Engineer: The target is arsenate reductase from Bacteroidota.

Target sequence: MGVISKDKKKITLYYNSENSIGKQTYAYVESADEDILAIDISKTKVTGTQWAEIAHSMNRPVGSLVNQDHPDFKEKYGDQKVDLNEHDWLRVLEKSPSTLAYPVVIKGDRFIPIKNPSDFVKFLDDDSAGIDKPYS

Starting minibinder: HSGAPLPGETEAERRRRLREEEANRLFAEHMKKLQAIKREMKKHGKTPALRRKQRRTAYAYYYAMQRLFAQ

Backbone model:
Amino acid sequence: MGVISKDKKKITLYYNSENSIGKQTYAYVESADEDILAIDISKTKVTGTQWAEIAHSMNRPVGSLVNQDHPDFKEKYGDQKVDLNEHDWLRVLEKSPSTLAYPVVIKGDRFIPIKNPSDFVKFLDDDSAGIDKPYS
Amino acid sequence: HSGAPLPGETEAERRRRLREEEANRLFAEHMKKLQAIKREMKKHGKTPALRRKQRRTAYAYYYAMQRLFAQ
């Protein structure tokens, strides 16, 4: 049993209000005529267990959630790409939420990475129009 | 002041900076509109007219942002 809400009627958003994509995604999601739970990770602690569940539900390695090109990451870890283990990546996300690479939108079992605002709009259109989903 | 190149800034860096500045401007304007609609909804309920206004406002913002990031 996971720790992430799987309510099919509610959209849950994990985002960082201190960066541009986070603010933009928040604005997109809050504009939708849906039941929203928005979690600002700069103000609410998200545990390593929660990050692990999010990454695994997207079939992505935990390290892929971290933007290694982010100034805050480079300040702590240098300009070169690093290869940390899963535990260390989870600690990076817990201690340095500014390094989150992209917001995640969740509805039911669908975990959608938001790399640009149009990803959310496509998600809404697919859900409402009955178009085949990317992972169906 | 925001349109001029900064010292040492590449053209690619300048375009990214200007795009982000415009995105922030659009964000602030949109959130003001959205908050007004949500205030009306809290006062009058989620009437069909207010739900339509919210959807129209949302898609106007989605379109503006899509166009900005398509450049």

All structures and binding outcomes here are computed, not measured.

What does the binder edit F27D do in round 1?

Analyst: Predicted binding is greatly reduced. F27, on the binder's first helix, rests against target K23 and A27, and with aspartate there is no reliably modelled complex. A short, charged side chain probably cannot replace a ring covering nonpolar surface.

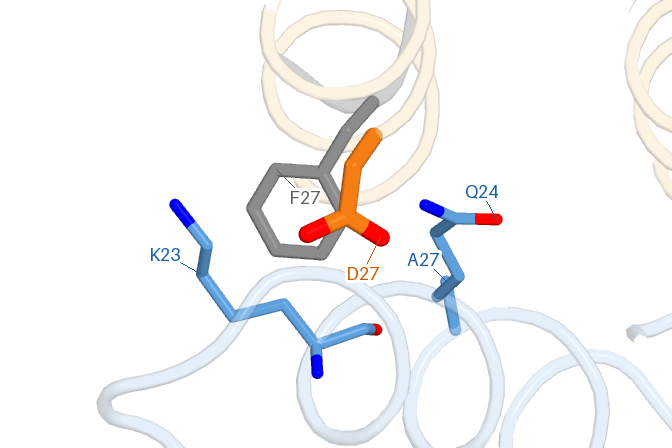
F27D overlaid on the earlier pose, with the old side chain gray, the new one orange, and target K23, Q24 and A27 blue. Throughout, dashed lines are the polar contacts of just the one model drawn; the text counts only contacts that most of the models share.

Engineer: What about Q66V, on the second helix, in round 2?

Analyst: Predicted binding is essentially unchanged. Q66 has no consistent partner, and although valine reaches target P117, that brings no evident benefit. The starting design remains the parent sequence, on which each edit is made.

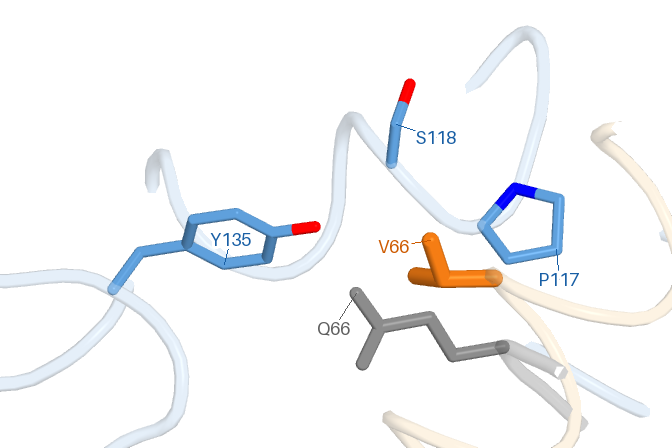
Q66V with target P117, S118 and Y135.

Engineer: And Q66K at the same position in round 3?

Analyst: Computed binding goes down. Neither glutamine nor lysine holds a contact here, but binder Q54 loses its hydrogen bond to the target S31 backbone. The contacts don't explain that distant effect.

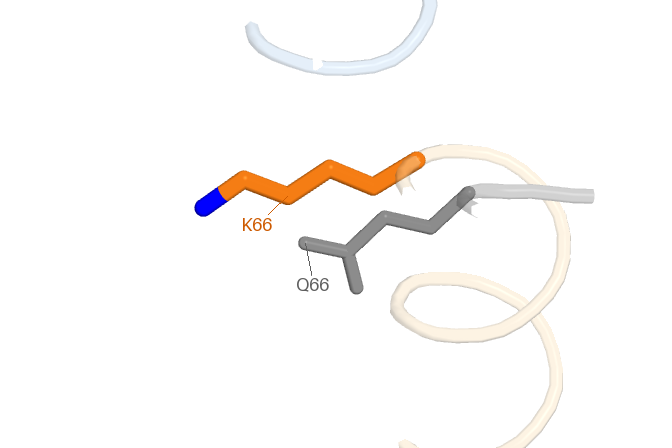
Q66K, with no target residue near enough to draw.

Engineer: Round 4 is R51N. How does it fare?

Analyst: It is a much poorer predicted binder. R51, on the second helix, forms a salt bridge with target D33, while the variant cannot be placed with confidence. Asparagine is shorter and neutral, so losing that charge pair is a likely cause.

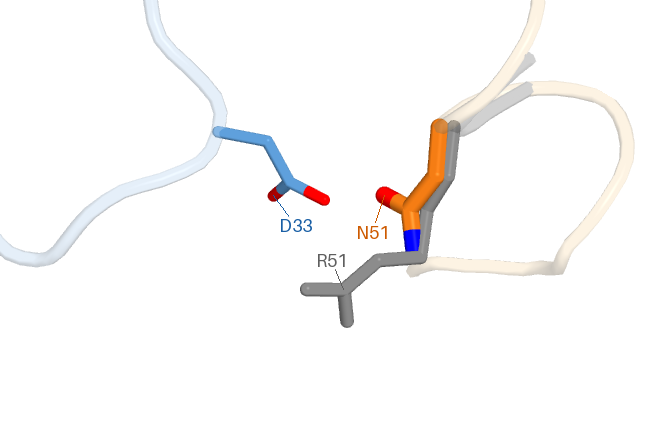
R51N overlaid on the earlier pose, beside target D33.

Engineer: What happens with H30Q in round 5?

Analyst: Computed binding drops sharply. H30, on the first helix, hydrogen bonds to target S31, and glutamine leaves the docking uncertain. Glutamine can form hydrogen bonds too, which suggests that the ring's shape or rigidity matters.

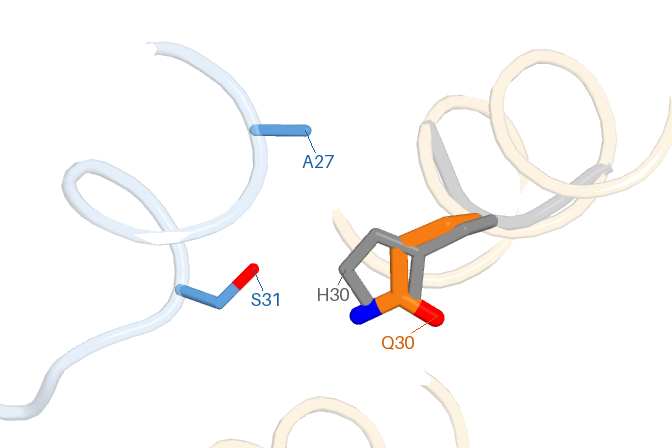
H30Q overlaid on the earlier pose, with target A27 and S31.

Engineer: Round 6 combines R51D/Y62S. What comes of that?

Analyst: The variant is expected to be a far weaker binder, and has no dependable pose. Aspartate puts a negative charge where R51 pairs with target D33, and serine removes a second-helix ring lying against target Y28 and V121. Either edit could be responsible.

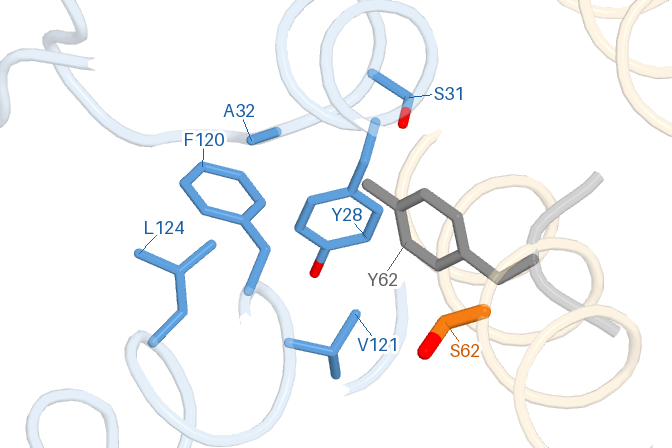
Y62S with target residues including Y28, V121 and L124.

Engineer: How about A58V in round 7?

Analyst: Predicted binding is greatly improved, and this becomes the parent sequence. A58, on the second helix, only grazes target S31, whereas valine nestles against Y28, S31 and L124. Its extra methyl groups plausibly fill a partly hydrophobic gap. The binder also shifts, so its K46 and R55 hydrogen bond to the backbones of target D33 and L124, respectively, and its Y59 meets target V121.

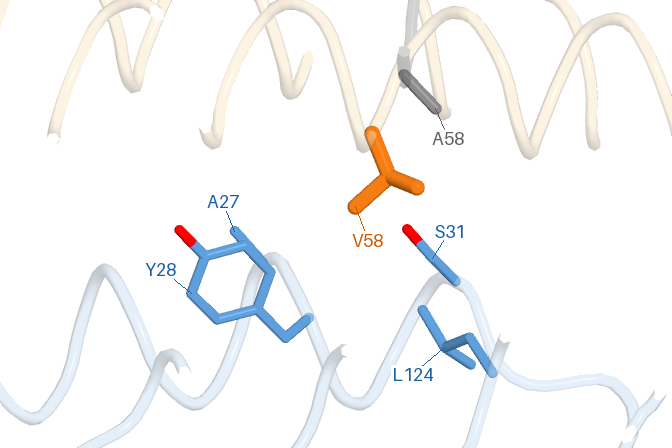
A58V among target A27, Y28, S31 and L124.

Engineer: What does R55A do to that parent sequence in round 8?

Analyst: Predicted binding is reduced. On the second helix, R55 lies against target L124, bonds to its backbone and forms a salt bridge with D127. Alanine merely brushes target S128 and I131, and binder K46 loses its bond to target D33. In this pose, arginine's reach and charge appear useful.

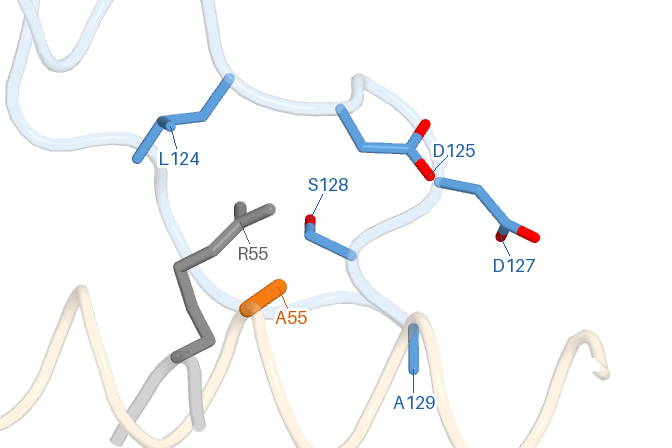
R55A with target residues including L124, D127 and S128.

Engineer: Round 9 brings F27W/Y62I. What is the result?

Analyst: Computed binding goes down steeply. In the parent sequence, F27 covers target K23, Y26 and A27, and Y62 covers target Y28, S118 and V121. The variant has no trustworthy placement. Tryptophan may be too bulky, or isoleucine a poor substitute for a flat ring, but the effects can't be separated.

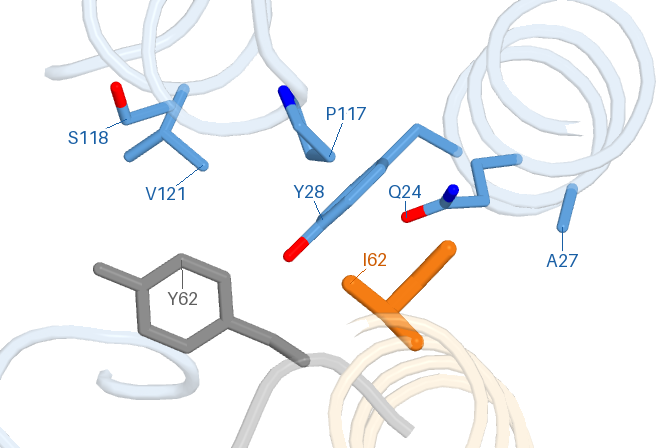
Y62I with target residues including Y28, S118 and V121.

Engineer: And K38Y in round 10?

Analyst: That makes a much poorer predicted binder. K38, on the first helix, holds target E30 through a salt bridge and a backbone hydrogen bond. Tyrosine instead leans on target S31 and A32, and the binder moves, its N24 trading target K23 for Q24 and its F27 trading K23 and Y26 for Q24 and F120. The charge pair probably helps keep this helix aligned.

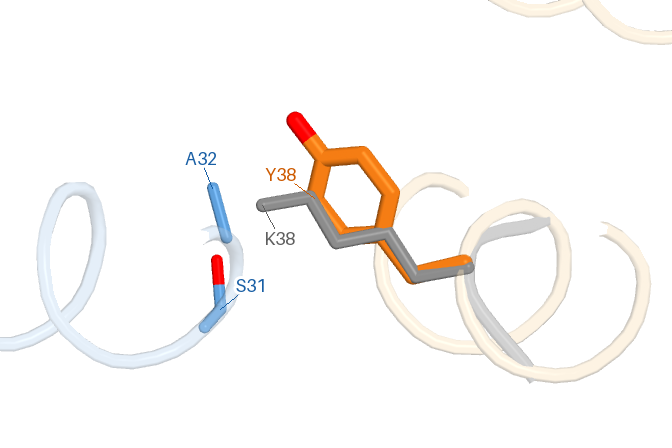
K38Y near target S31 and A32, with the old binder overlaid on the new pose.

Engineer: What follows from M65I in round 11?

Analyst: Predicted binding is strongly reduced. Both side chains touch target Q24 from the second helix, but binder R55 loses its hydrogen bond to target L124, binder V58 loses its packing there, and binder K46 loses its bond to target D33. Branched isoleucine may seat the helix less well than flexible methionine.

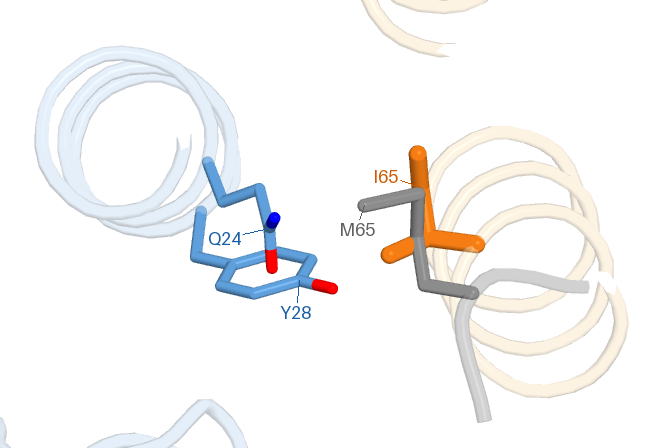
M65I beside target Q24 and Y28.

Engineer: Round 12 is P48R. How does it compare?

Analyst: Computed binding stays about level, so the edit isn't kept. P48, early in the second helix, has no lasting target contact, while arginine forms a salt bridge with target D132. Binder M31 gains contact with target E30, but binder R55 loses its bond to target L124. The changes may offset each other.

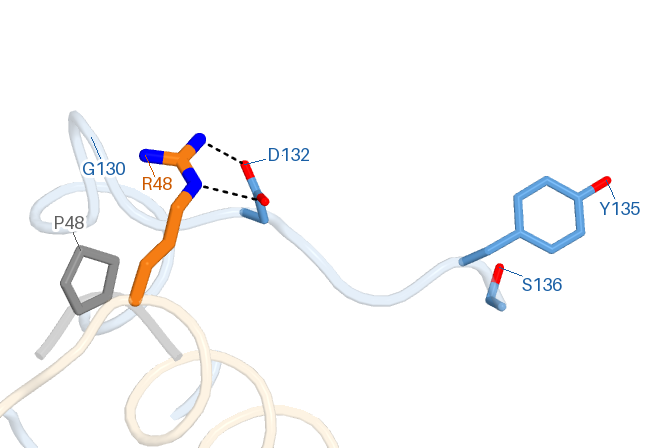
P48R with target G130, D132, Y135 and S136.

Engineer: What about Q54R in round 13?

Analyst: It is a better predicted binder and becomes the parent sequence. Q54, on the second helix, simply rests on target S31. Arginine keeps that contact, hydrogen bonds to the S31 backbone and forms a salt bridge with target D33. A long, positive side chain seems to suit this acidic loop, even though binder R55 gives up its bond to target L124.

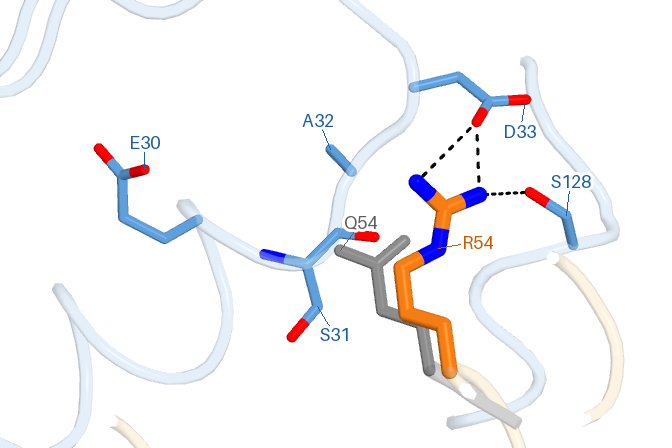
Q54R with target residues including S31, A32 and D33.

Engineer: How does M65Y do in round 14?

Analyst: A far weaker binder is expected. Tyrosine keeps methionine's contact with target Q24 and adds a hydrogen bond to S20, but the pose changes and binder H30 no longer sits against target A27. As with isoleucine, the shape may fit poorly despite the retained contact.

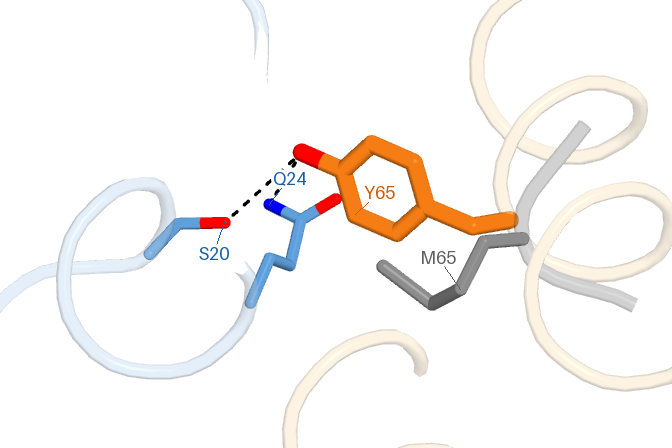
M65Y beside target S20 and Q24.

Engineer: And Y62L by itself in round 15?

Analyst: Computed binding falls a long way. Tyrosine contacts target Y28, S118 and Y135, while leucine contacts Q24, Y28, F120, P134 and Y135 in a shifted pose. Binder R55 and Y59 find new partners, but F27 loses its packing on target Y26 and A27, and binder H30 on A27. The gains seem to come at the first helix's expense.

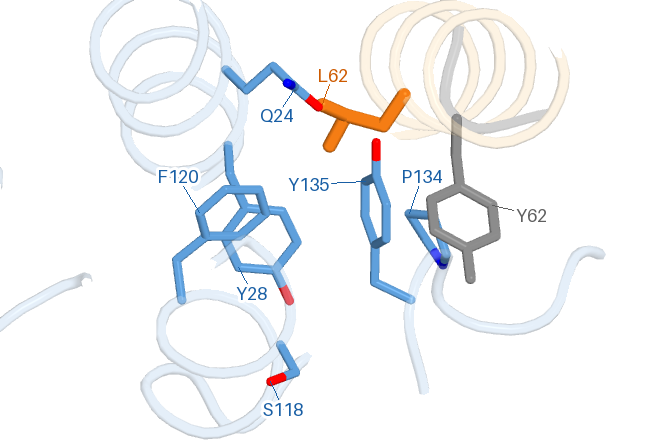
Y62L among target Q24, Y28, S118, F120, P134 and Y135.

Engineer: What does R55S give in round 16?

Analyst: Predicted binding is about the same, and the parent sequence keeps R55. By now the arginine only skims target S128 and K133, and serine skims S128. Unlike in round 8, there is apparently little to lose.

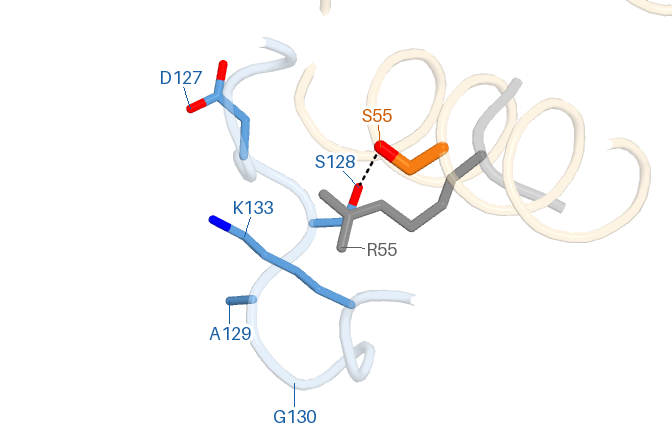
R55S with target residues including D127, S128 and K133.

Engineer: Round 17 pairs Y62H/F69E. What happens?

Analyst: Computed binding goes up, and both edits enter the parent sequence. Histidine keeps a flat ring against target Y28 and S118, exchanges Y135 for V121 and adds a hydrogen bond to Y28. Further along the second helix, F69 lightly touches target S20 and Q24, and glutamate just reaches Q24. Histidine shows the clearer contact change, but neither edit appears alone, so the credit belongs to the pair.

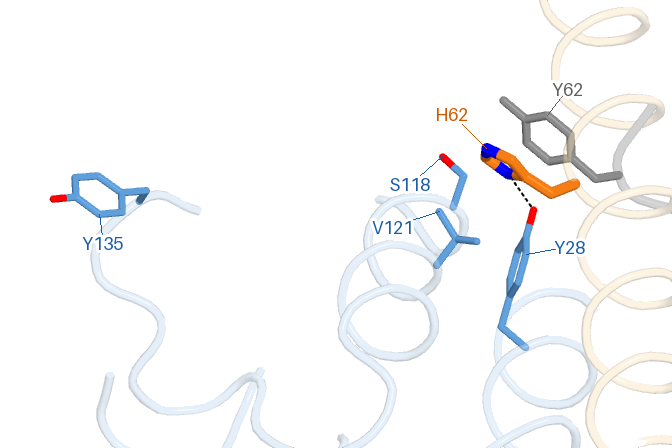
Y62H with target Y28, S118, V121 and Y135.

Engineer: How about R54V in round 18?

Analyst: It is a far poorer predicted binder. Arginine's hydrogen bond to target S31 and salt bridge with D33 disappear, and valine finds no stable partner. The binder shifts, its F27 leaving target K23 and Y26 for Q24, Y28 and P117. This suggests that R54 anchors the pose.

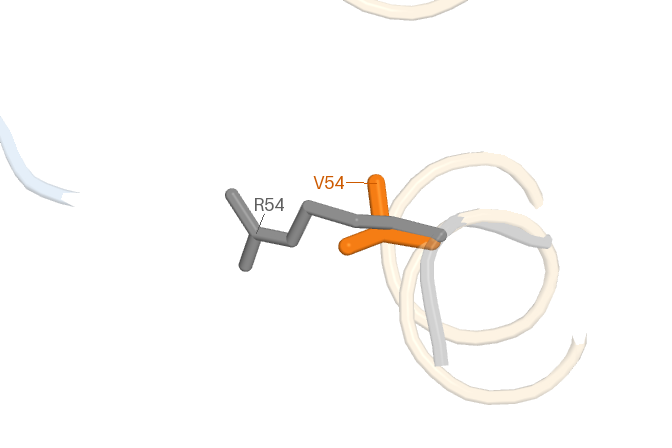
R54V with the old binder overlaid on the new pose and no target residue near enough to draw.

Engineer: And M31D/R54Y in round 19?

Analyst: Predicted binding is heavily reduced, with no convincing complex. Aspartate puts a charge where M31, on the first helix, covers target Y26 and A27, and tyrosine cannot reproduce the salt bridge from R54 to target D33. Both are plausible causes.

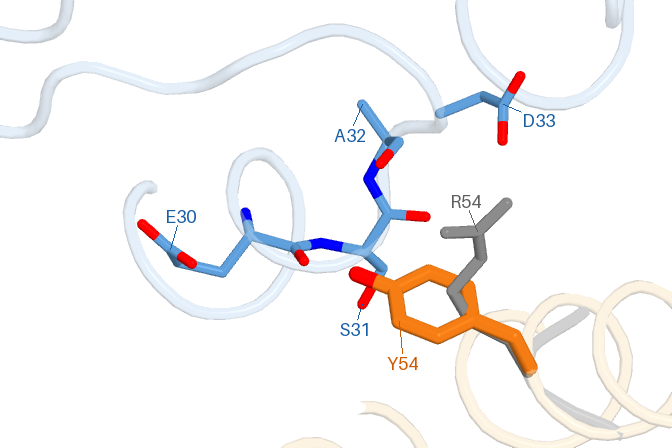
R54Y overlaid on the earlier pose, with target E30, S31, A32 and D33.

Engineer: Which design is best overall?

Analyst: The one carrying Q54R/A58V/Y62H/F69E. It is expected to be a much stronger binder than the starting design, and its interface is confidently modelled.

Final sequence: HSGAPLPGETEAERRRRLREEEANRLFAEHMKKLQAIKREMKKHGKTPALRRKRRRTVYAYHYAMQRLEAQ

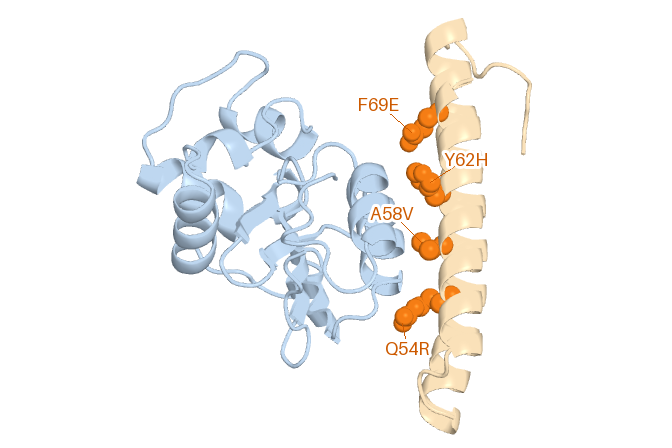
The final complex, with the target pale blue, the binder pale orange and side chains that differ from the start as orange spheres.

Engineer: What does this target want from a binder?

Analyst: The predictions favor close, largely nonpolar packing on the target's helices. Binder F27 and M31 cover target Y26 and A27, while a compact hydrophobic valine at binder position 58 fits against target Y28, S31 and L124. They also favor histidine at binder position 30 for target S31, flexible methionine at 65 for target Q24, and a flat ring at 62 for target Y28, with histidine doing best there when accompanied by E69.

Beside that patch, they favor long, positive side chains: binder K38 for target E30, and binder R51 and R54 for target D33. They argue against removing those charges, making binder position 27 acidic, or putting leucine at 62 or isoleucine or tyrosine at 65. New contacts from binder positions 48 and 66 bring no clear predicted gain, and an added contact can accompany much weaker predicted binding when the first helix loses its own packing.